User: The target is small ribosomal subunit protein bS6 from Bacillota.

Target sequence: MPVLCFERSQKRPKGGVHMKKYEIMYIVNASLDDAAFKTVSDRLHATITENGGSIDKVDDWGVKEFAYEIDHMKKGHYVVINVTANNAGVFEFQRLSRISNNVIRIMVVKTESEK

Starting minibinder, 80 residues: GKKIRKALAEYIGKPEEEVEKMMKEVEEPLEEYLKKPGEAEIIDIYKDKNGKKVVMRAKARRYKDGRLEIYFEDVEVLNQ

Folding the sequences together gives this model.
């Protein structure tokens, strides 16, 4: 069994956990039927959970009209999720979004810690 | 900003004025979602004139005084 989790994982600045809270909005092709949409959303969410994170909240905004036409589309299916994730999970979410034909936009928001 | 807008316009085959409007679609959500001091990273995905994906990356920072700055970082074409 390969042991990637041990290799060079000890970091001197390890004062805290590298998990951070993000709010991610993603917009999916509004023409997808429910099954295709679920497949896309499940794959996107899996990038977070498979990398040790969690999906803390899912807020499905449904189909909304764009203010301006994007790629000849006037509508998109908006979803906002709140997640706890490390850099690997967020990177993979972004990577999968880039190669997915049905993802139109993502926006990853990281707010500063409360203090 | 100006370099990213020009690059994106060339890749997707649209006038810079139209691309400016598209980029404002990034700004409106940021005002709503980044109300507290913090940082956001935005990835917008477009298609060029050949149907290949064009990725625009930007970052934004909300300062404690309420100011919002947006930094358009780069444009990348996938599968060149």
């Amino acid at each position: 069994m390969p042991v990637l989790c041990f290799e060079r994982s000890q970091k001197r600045p390890k004062g805290g956990v590298h998990m951070k809270k993000y709010e991610i909005m993603y917009i999916v092709n509004a023409s997808l039927d429910d099954a295709a949409f679920k497949t896309v959303s499940d794959r996107l969410h899996a990038t977070i959970t498979e990398n040790g994170g969690s999906i803390d909240k899912v807020d499905d905004w449904g189909v909304k009209e764009f203010a301006y036409e994007i790629d000849h589309m006037k509508k998109g299916h908006y979803v906002v999720i709140n997640v706890t994730a490390n850099n690997a999970g967020v990177f993979e979410f972004q990577r999968l979004s880039r190669i997915s034909n049905n993802v139109i936009r993502i926006m990853v928001v990281k707010t500063e810690s409360e203090k | 900003g100006k370099k990213i807008r020009k690059a994106l316009a060339e890749y997707i085959g649209k006038p810079e004025e139209e691309v400016e409007k598209m980029m404002k679609e990034v700004e409106e959500p940021l005002e709503e979602y980044l109300k507290k001091p913090g940082e956001a990273e935005i990835i917008d995905i477009y298609k060029d004139k050949n149907g290949k994906k064009v990725v625009m990356r930007a970052k934004a920072r909300r300062y404690k005084d309420g100011r919002l700055e947006i930094y358009f970082e780069d444009v990348e074409v996938l599968n060149q």

How does this design sit on the target?

Advisor: It has no reliably predicted placement. All structures and binding outcomes here are predictions drawn from a modeled interface, not measurements.

User: The first round substitutes Y11R and L78A in the binder. What happens?

Advisor: The pair is predicted to be beneficial and gives the new working design. The binder now has a defined placement, yet R11, in helix 1, makes no persistent target contact, and A78, in a loop, only grazes target R98. These contacts do not explain the gain, and neither substitution can be credited alone.

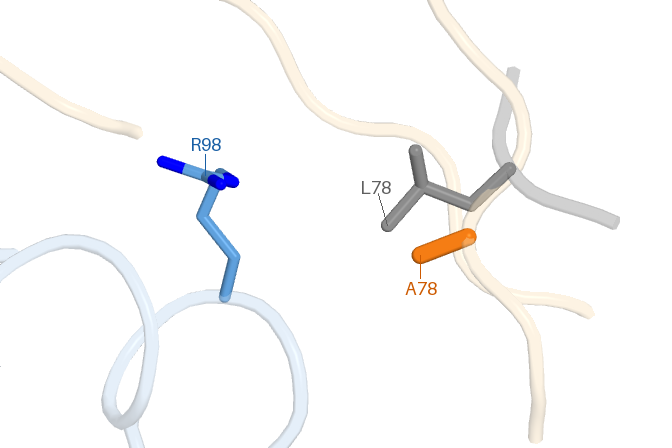
L78A is shown with target R98, with the old side chain gray, the new one orange and target residues blue, as in every close-up. These views use one predicted model apiece and draw its polar contacts as dashes; the discussion ignores those that don't recur across predictions.

User: What about E69L with Y71F?

Advisor: They are predicted to be neutral, so the working design stays as it is. Neither of these binder strand 3 positions steadily engages the target before or after, which may be why removing a charge and a hydroxyl matters little.

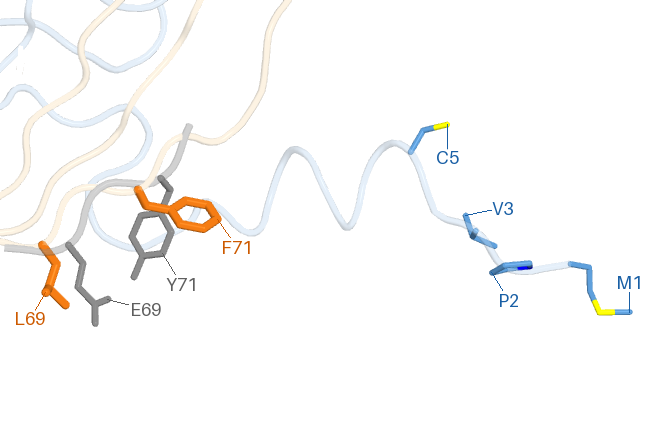
Y71F and E69L are shown with target M1, P2, V3 and C5.

User: And L30F, in helix 2?

Advisor: Predicted affinity is higher, and F30 is carried forward. Both leucine and phenylalanine rest against target M107. The partner is unchanged, so the gain may come from fit: an aromatic ring offers a broader surface to methionine's flexible, sulfur-containing side chain.

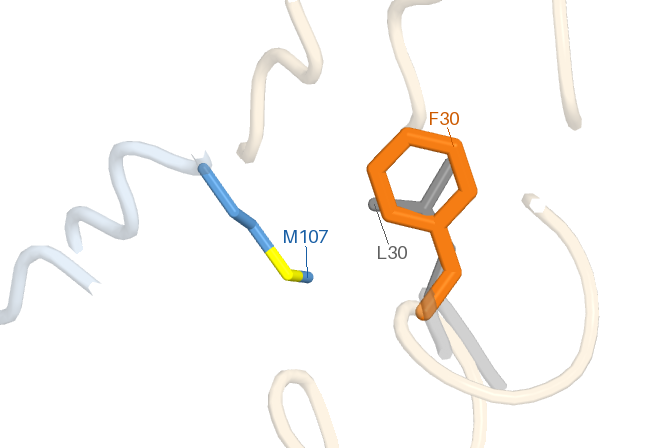
L30F is shown with target M107.

User: How do I43E and K53L fare together?

Advisor: They are predicted to destabilize the complex and are dropped. In binder strand 1, I43 lies against target Q94, R98 and I106. Glutamate keeps the backbone hydrogen bond to I106 and adds a salt bridge to R98, but loses the Q94 packing. In binder strand 2, K53 hydrogen bonds to the backbone of target R98, I99 and S100, whereas leucine merely brushes R98. The binder shifts, and the new salt bridge apparently cannot repay the combined losses.

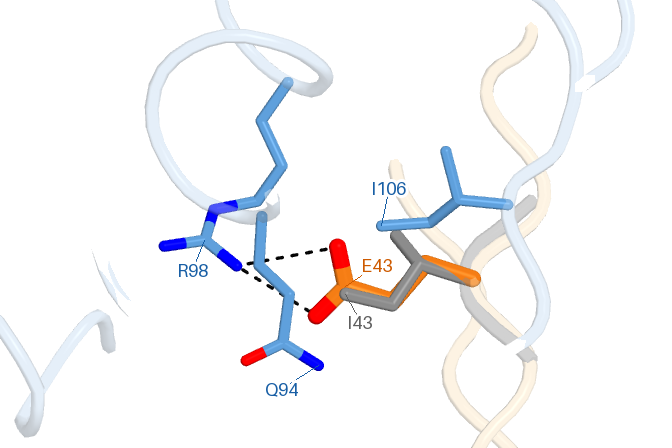
I43E is shown with target Q94, R98 and I106.

User: What does V26A with F30L do?

Advisor: Predicted affinity is much lower, so neither is kept. Position 26 in helix 2 makes only glancing contact either way, and L30 still meets target M107. However, the binder moves: its Y33 trades target M107 for E23, its I42 leaves target R105, and its P37 loses a backbone hydrogen bond to target E112. Undoing the favorable L30F probably contributes, though this round does not separate the two substitutions.

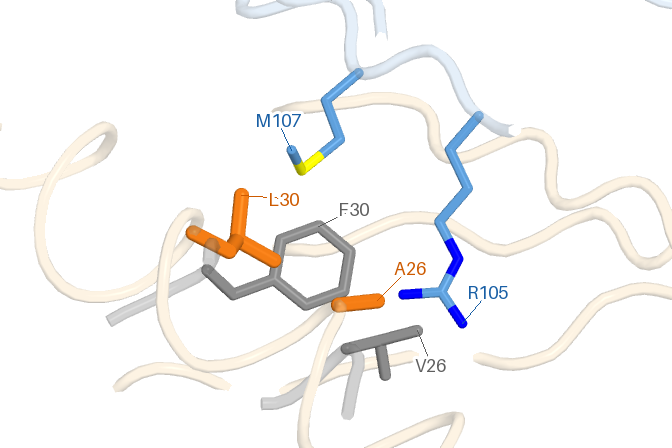
F30L and V26A are shown with target R105 and M107.

User: What about K53Y and N79Y?

Advisor: This pair is predicted to be strongly deleterious and is discarded. Beforehand, binder K53 bonds to the target backbone and loop residue N79 just grazes target I99. Afterward, the binder has no dependable placement. Losing lysine's slender, charged hydrogen bond donor is a plausible cause, but the second tyrosine could also matter.

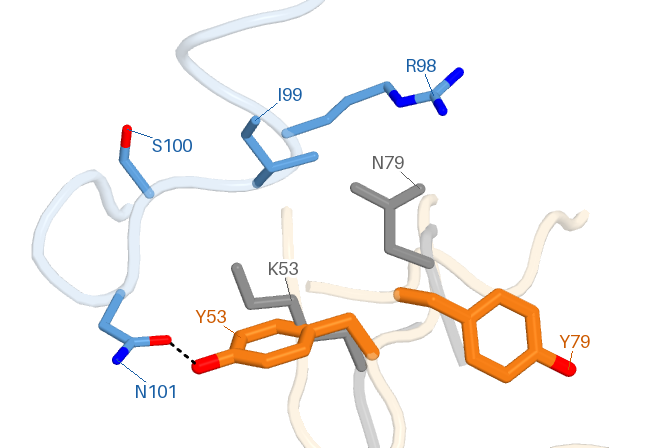
K53Y and N79Y are shown with target R98, I99, S100 and N101.

User: And I42V, in strand 1?

Advisor: It lowers predicted affinity, so I42 stays. Both side chains lie against target R105 and M107. Valine is one carbon smaller and may fill the space beside them less completely.

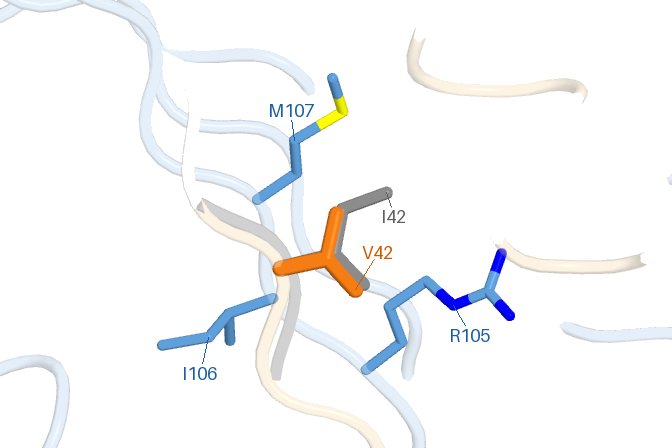
I42V is shown with target R105, I106 and M107.

User: The next round pairs Y33L with L34M. What is the result?

Advisor: The pair is predicted to destabilize the complex greatly and is not adopted. In helix 2, binder Y33 contacts target M25, W61 and M107. Leucine retains M25 but exchanges the other two for target E23, V80 and V109. In the adjoining binder loop, M34 settles against V109, which L34 only skims, and binder E25 gains contact with target F66. The added contacts do not help overall, perhaps because a ring suits the methionine and tryptophan patch better, though Y33L is not tested alone.

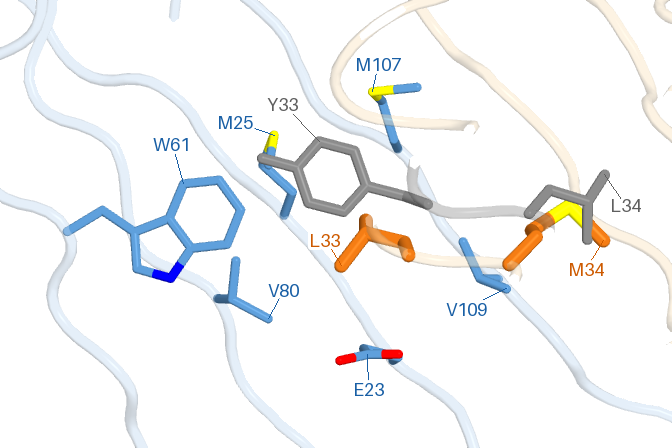
Y33L and L34M are shown with target E23, M25, W61, V80, M107 and V109.

User: What happens with I45S, in strand 1?

Advisor: Predicted affinity is much higher, and S45 joins the working design. Isoleucine rests on target V103 and pairs its backbone with target I104. Serine keeps that pairing, packs against I104 and adds hydrogen bonds to the backbone of both residues. As the binder shifts, its K53 gains bonds to the backbone of target S97 and V103 while losing the one to I99, and its D44 stops packing against target R105. A small hydroxyl side chain seems to suit this exposed backbone, whose polar groups a hydrocarbon cannot satisfy.

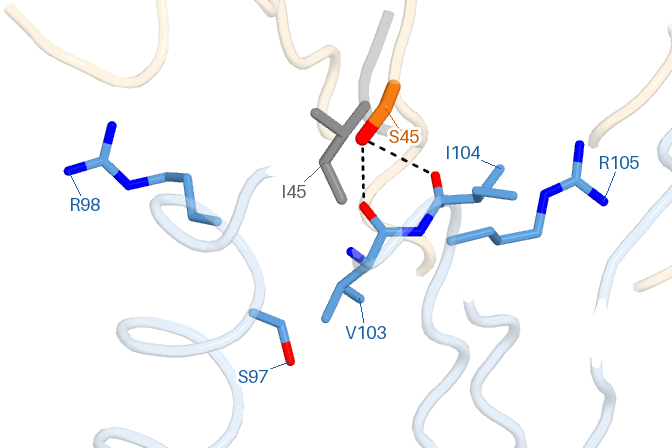
I45S is shown with target S97, R98, V103, I104 and R105.

User: And E28D, in helix 2?

Advisor: It is predicted to be strongly deleterious, so E28 remains. Neither residue holds a lasting target contact, yet the binder moves. Its Y33 exchanges target W61 for V109, and its K36 and S45 lose packing against target T111 and I104, respectively. Direct contacts do not explain this, although aspartate's weaker preference for helices might.

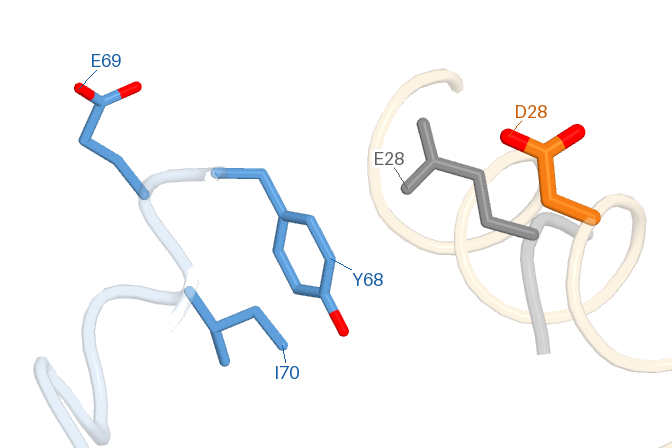
E28D is shown with target Y68, E69 and I70.

User: How does A78E fare?

Advisor: Predicted affinity is lower, and A78 stays. Either loop residue only brushes target R98 and I99, so the added charge finds no salt bridge there. Elsewhere, binder R61 gains one with target E112, while binder S45 loses its packing against target I104. The cause of the net loss is unclear.

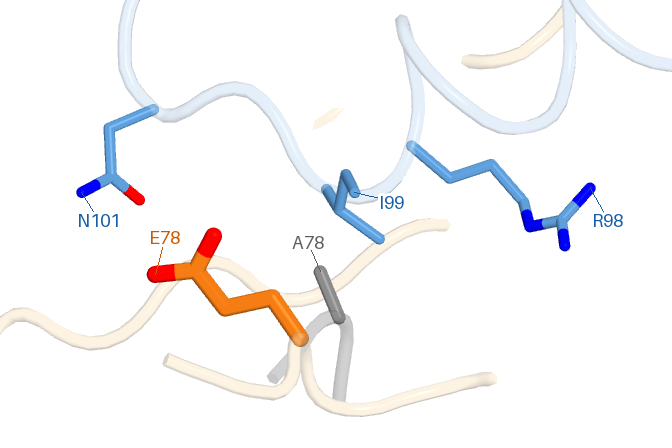
A78E is shown with target R98, I99 and N101.

User: What about K64H, in a loop?

Advisor: It is predicted to be neutral and is not retained. Histidine hydrogen bonds to target E112, which lysine scarcely reaches. Such a bond may do little more than replace interactions with water.

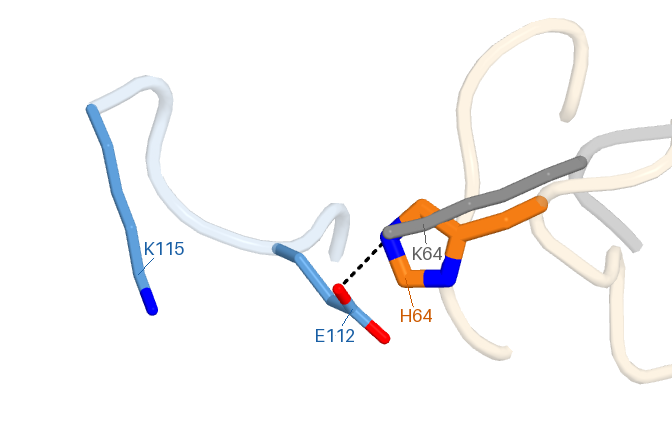
K64H is shown with target E112 and K115.

User: And G38Y, at the start of strand 1?

Advisor: A large destabilization is predicted, so glycine stays. G38 lightly touches target K110, T111 and E112, while tyrosine lies against target V109 and the binder repositions. Binder M22, F30 and Y33 gain contacts with target Y68, M25 and E23, respectively, but binder P29 and Y33 leave target M107, and binder K36 leaves target T111. This position may need glycine's small size or backbone freedom.

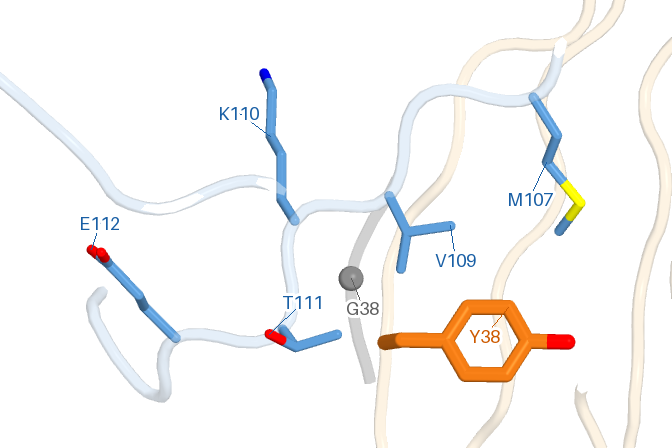
G38Y is shown with target M107, V109, K110, T111 and E112.

User: What do K24L and K53F do?

Advisor: Predicted affinity falls sharply, and both are dropped. Position 24 in helix 2 has no sustained target contact either way. Binder K53 bonds to the backbone of target S97, R98, S100 and V103, but phenylalanine's ring cannot donate those bonds and just grazes R98. The binder shifts, gaining contact between its K21 and target Y68, while its E41 and S45 lose hydrogen bonds to target Q94 and V103, respectively. K53F is the likelier cause, though it is not isolated.

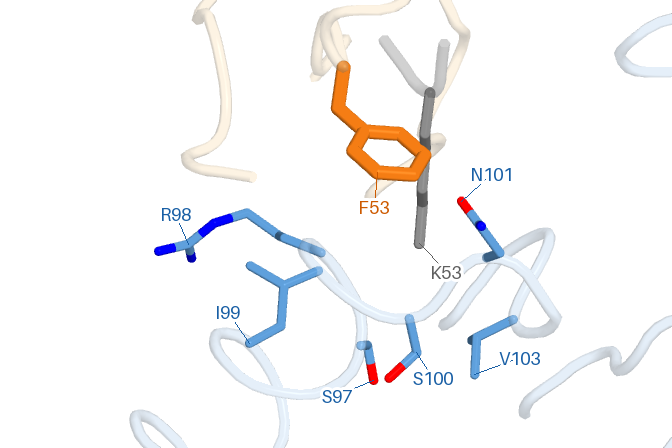
K53F is shown with target S97, R98, I99, S100, N101 and V103.

User: How about E39D with E41D, both in strand 1?

Advisor: Together they are predicted to be highly deleterious, so both glutamates stay. The backbone bonds to target K110 and V108 survive, but D41 lacks the hydrogen bond that E41 makes to target Q94, probably because it is shorter. Binder K53 gains packing against target R98, while binder P29, K36 and P37 lose contacts with target M107, T111 and E112, respectively. Preserving charge is apparently not enough.

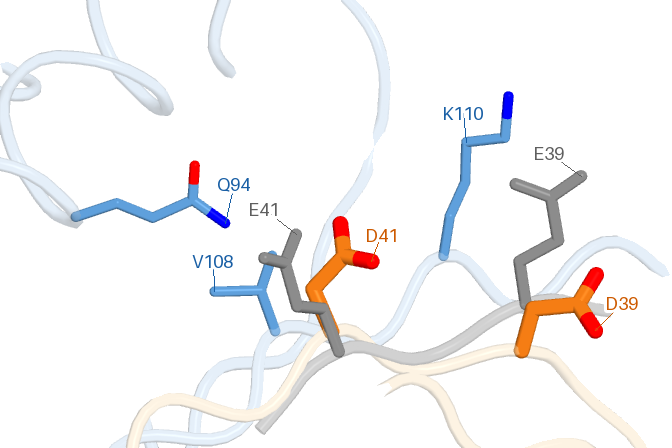
E41D and E39D are shown with target Q94, V108 and K110.

User: And V26A with I42L?

Advisor: The pair is predicted to stabilize the complex and enters the working design. L42 keeps isoleucine's partners, target R105 and M107, and A26 lightly touches R105 where valine has no steady contact. Binder P29 gains packing against R105, and binder A40 against M107. A smaller helix residue and a differently branched strand residue may let this face nestle closer. V26A also appears in an unfavorable pair, so its own effect is unresolved.

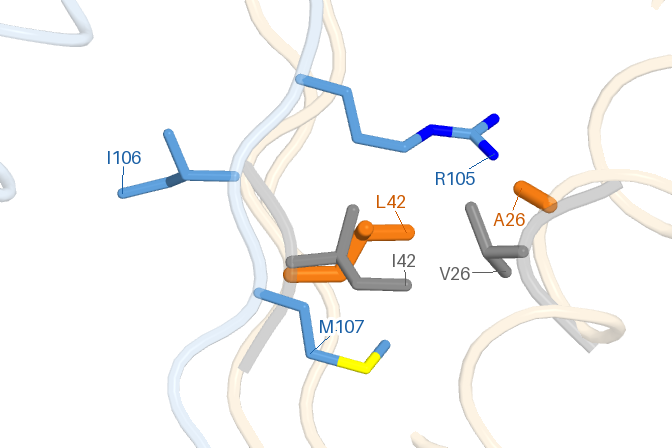
I42L and V26A are shown with target R105, I106 and M107.

User: What does S45I do in this design?

Advisor: Predicted affinity is far lower, so serine stays. Isoleucine keeps the backbone pairing with target I104 and leans on target R98, but forfeits serine's side-chain hydrogen bonds. Binder K53 regains target I99 at the expense of S97 and V103, and binder V55 comes off R98. This reversal supports the idea that serine both bonds to the target and helps position K53.

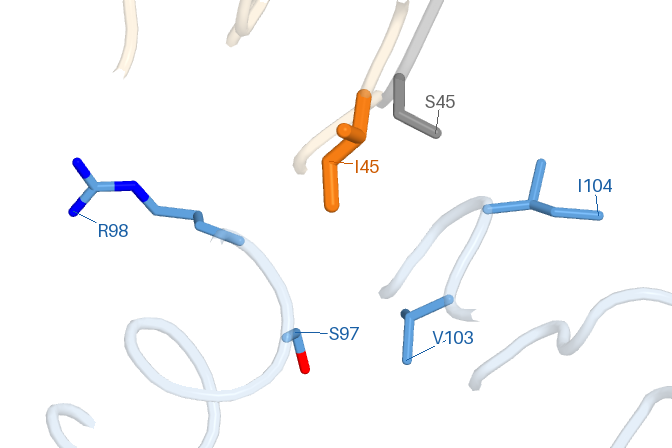
S45I is shown with target S97, R98, V103 and I104.

User: Which design is best overall?

Advisor: It is the working design carrying Y11R, V26A, L30F, I42L, I45S and L78A. Its interface is confidently modeled, and its predicted affinity is far higher than at the start.

Final sequence: GKKIRKALAERIGKPEEEVEKMMKEAEEPFEEYLKKPGEAELIDSYKDKNGKKVVMRAKARRYKDGRLEIYFEDVEVANQ

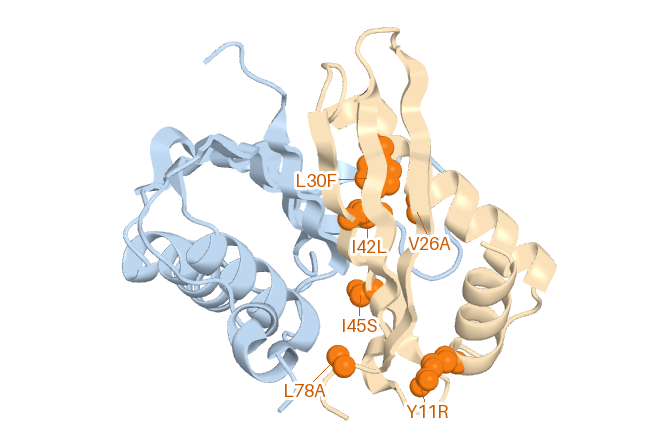
The whole final complex is shown with the target pale blue, the binder pale orange and side chains that differ from the start as orange spheres.

User: What does this target want from a binder?

Advisor: The predictions favor a strand paired along the target's own, with binder P37, E39, E41, I43 and S45 making backbone hydrogen bonds to target E112, K110, V108, I106 and I104, respectively. They also favor hydrophobic cover for target M107, supplied by the binder's aromatic F30 and Y33 together with P29, A40 and L42.

The target backbone from S97 to I104 appears to want hydrogen bond donors, namely a small serine at binder position 45 and a long lysine at 53. Nearby, binder E41 reaches target Q94, and binder I43 and V55 rest against target R98. Binder D44 and E76 form salt bridges with target R105 and R98, though no round tests them.

The predictions disfavor isoleucine at binder position 45, tyrosine at 38, valine at 42, aspartate at 28 and glutamate at 78. Paired substitutions also argue against replacing K53 with leucine or an aromatic residue, removing the ring at 33, or shortening E39 and E41. Extra contacts elsewhere tend not to help when the M107 packing or the hydrogen bonds to the target backbone are lost.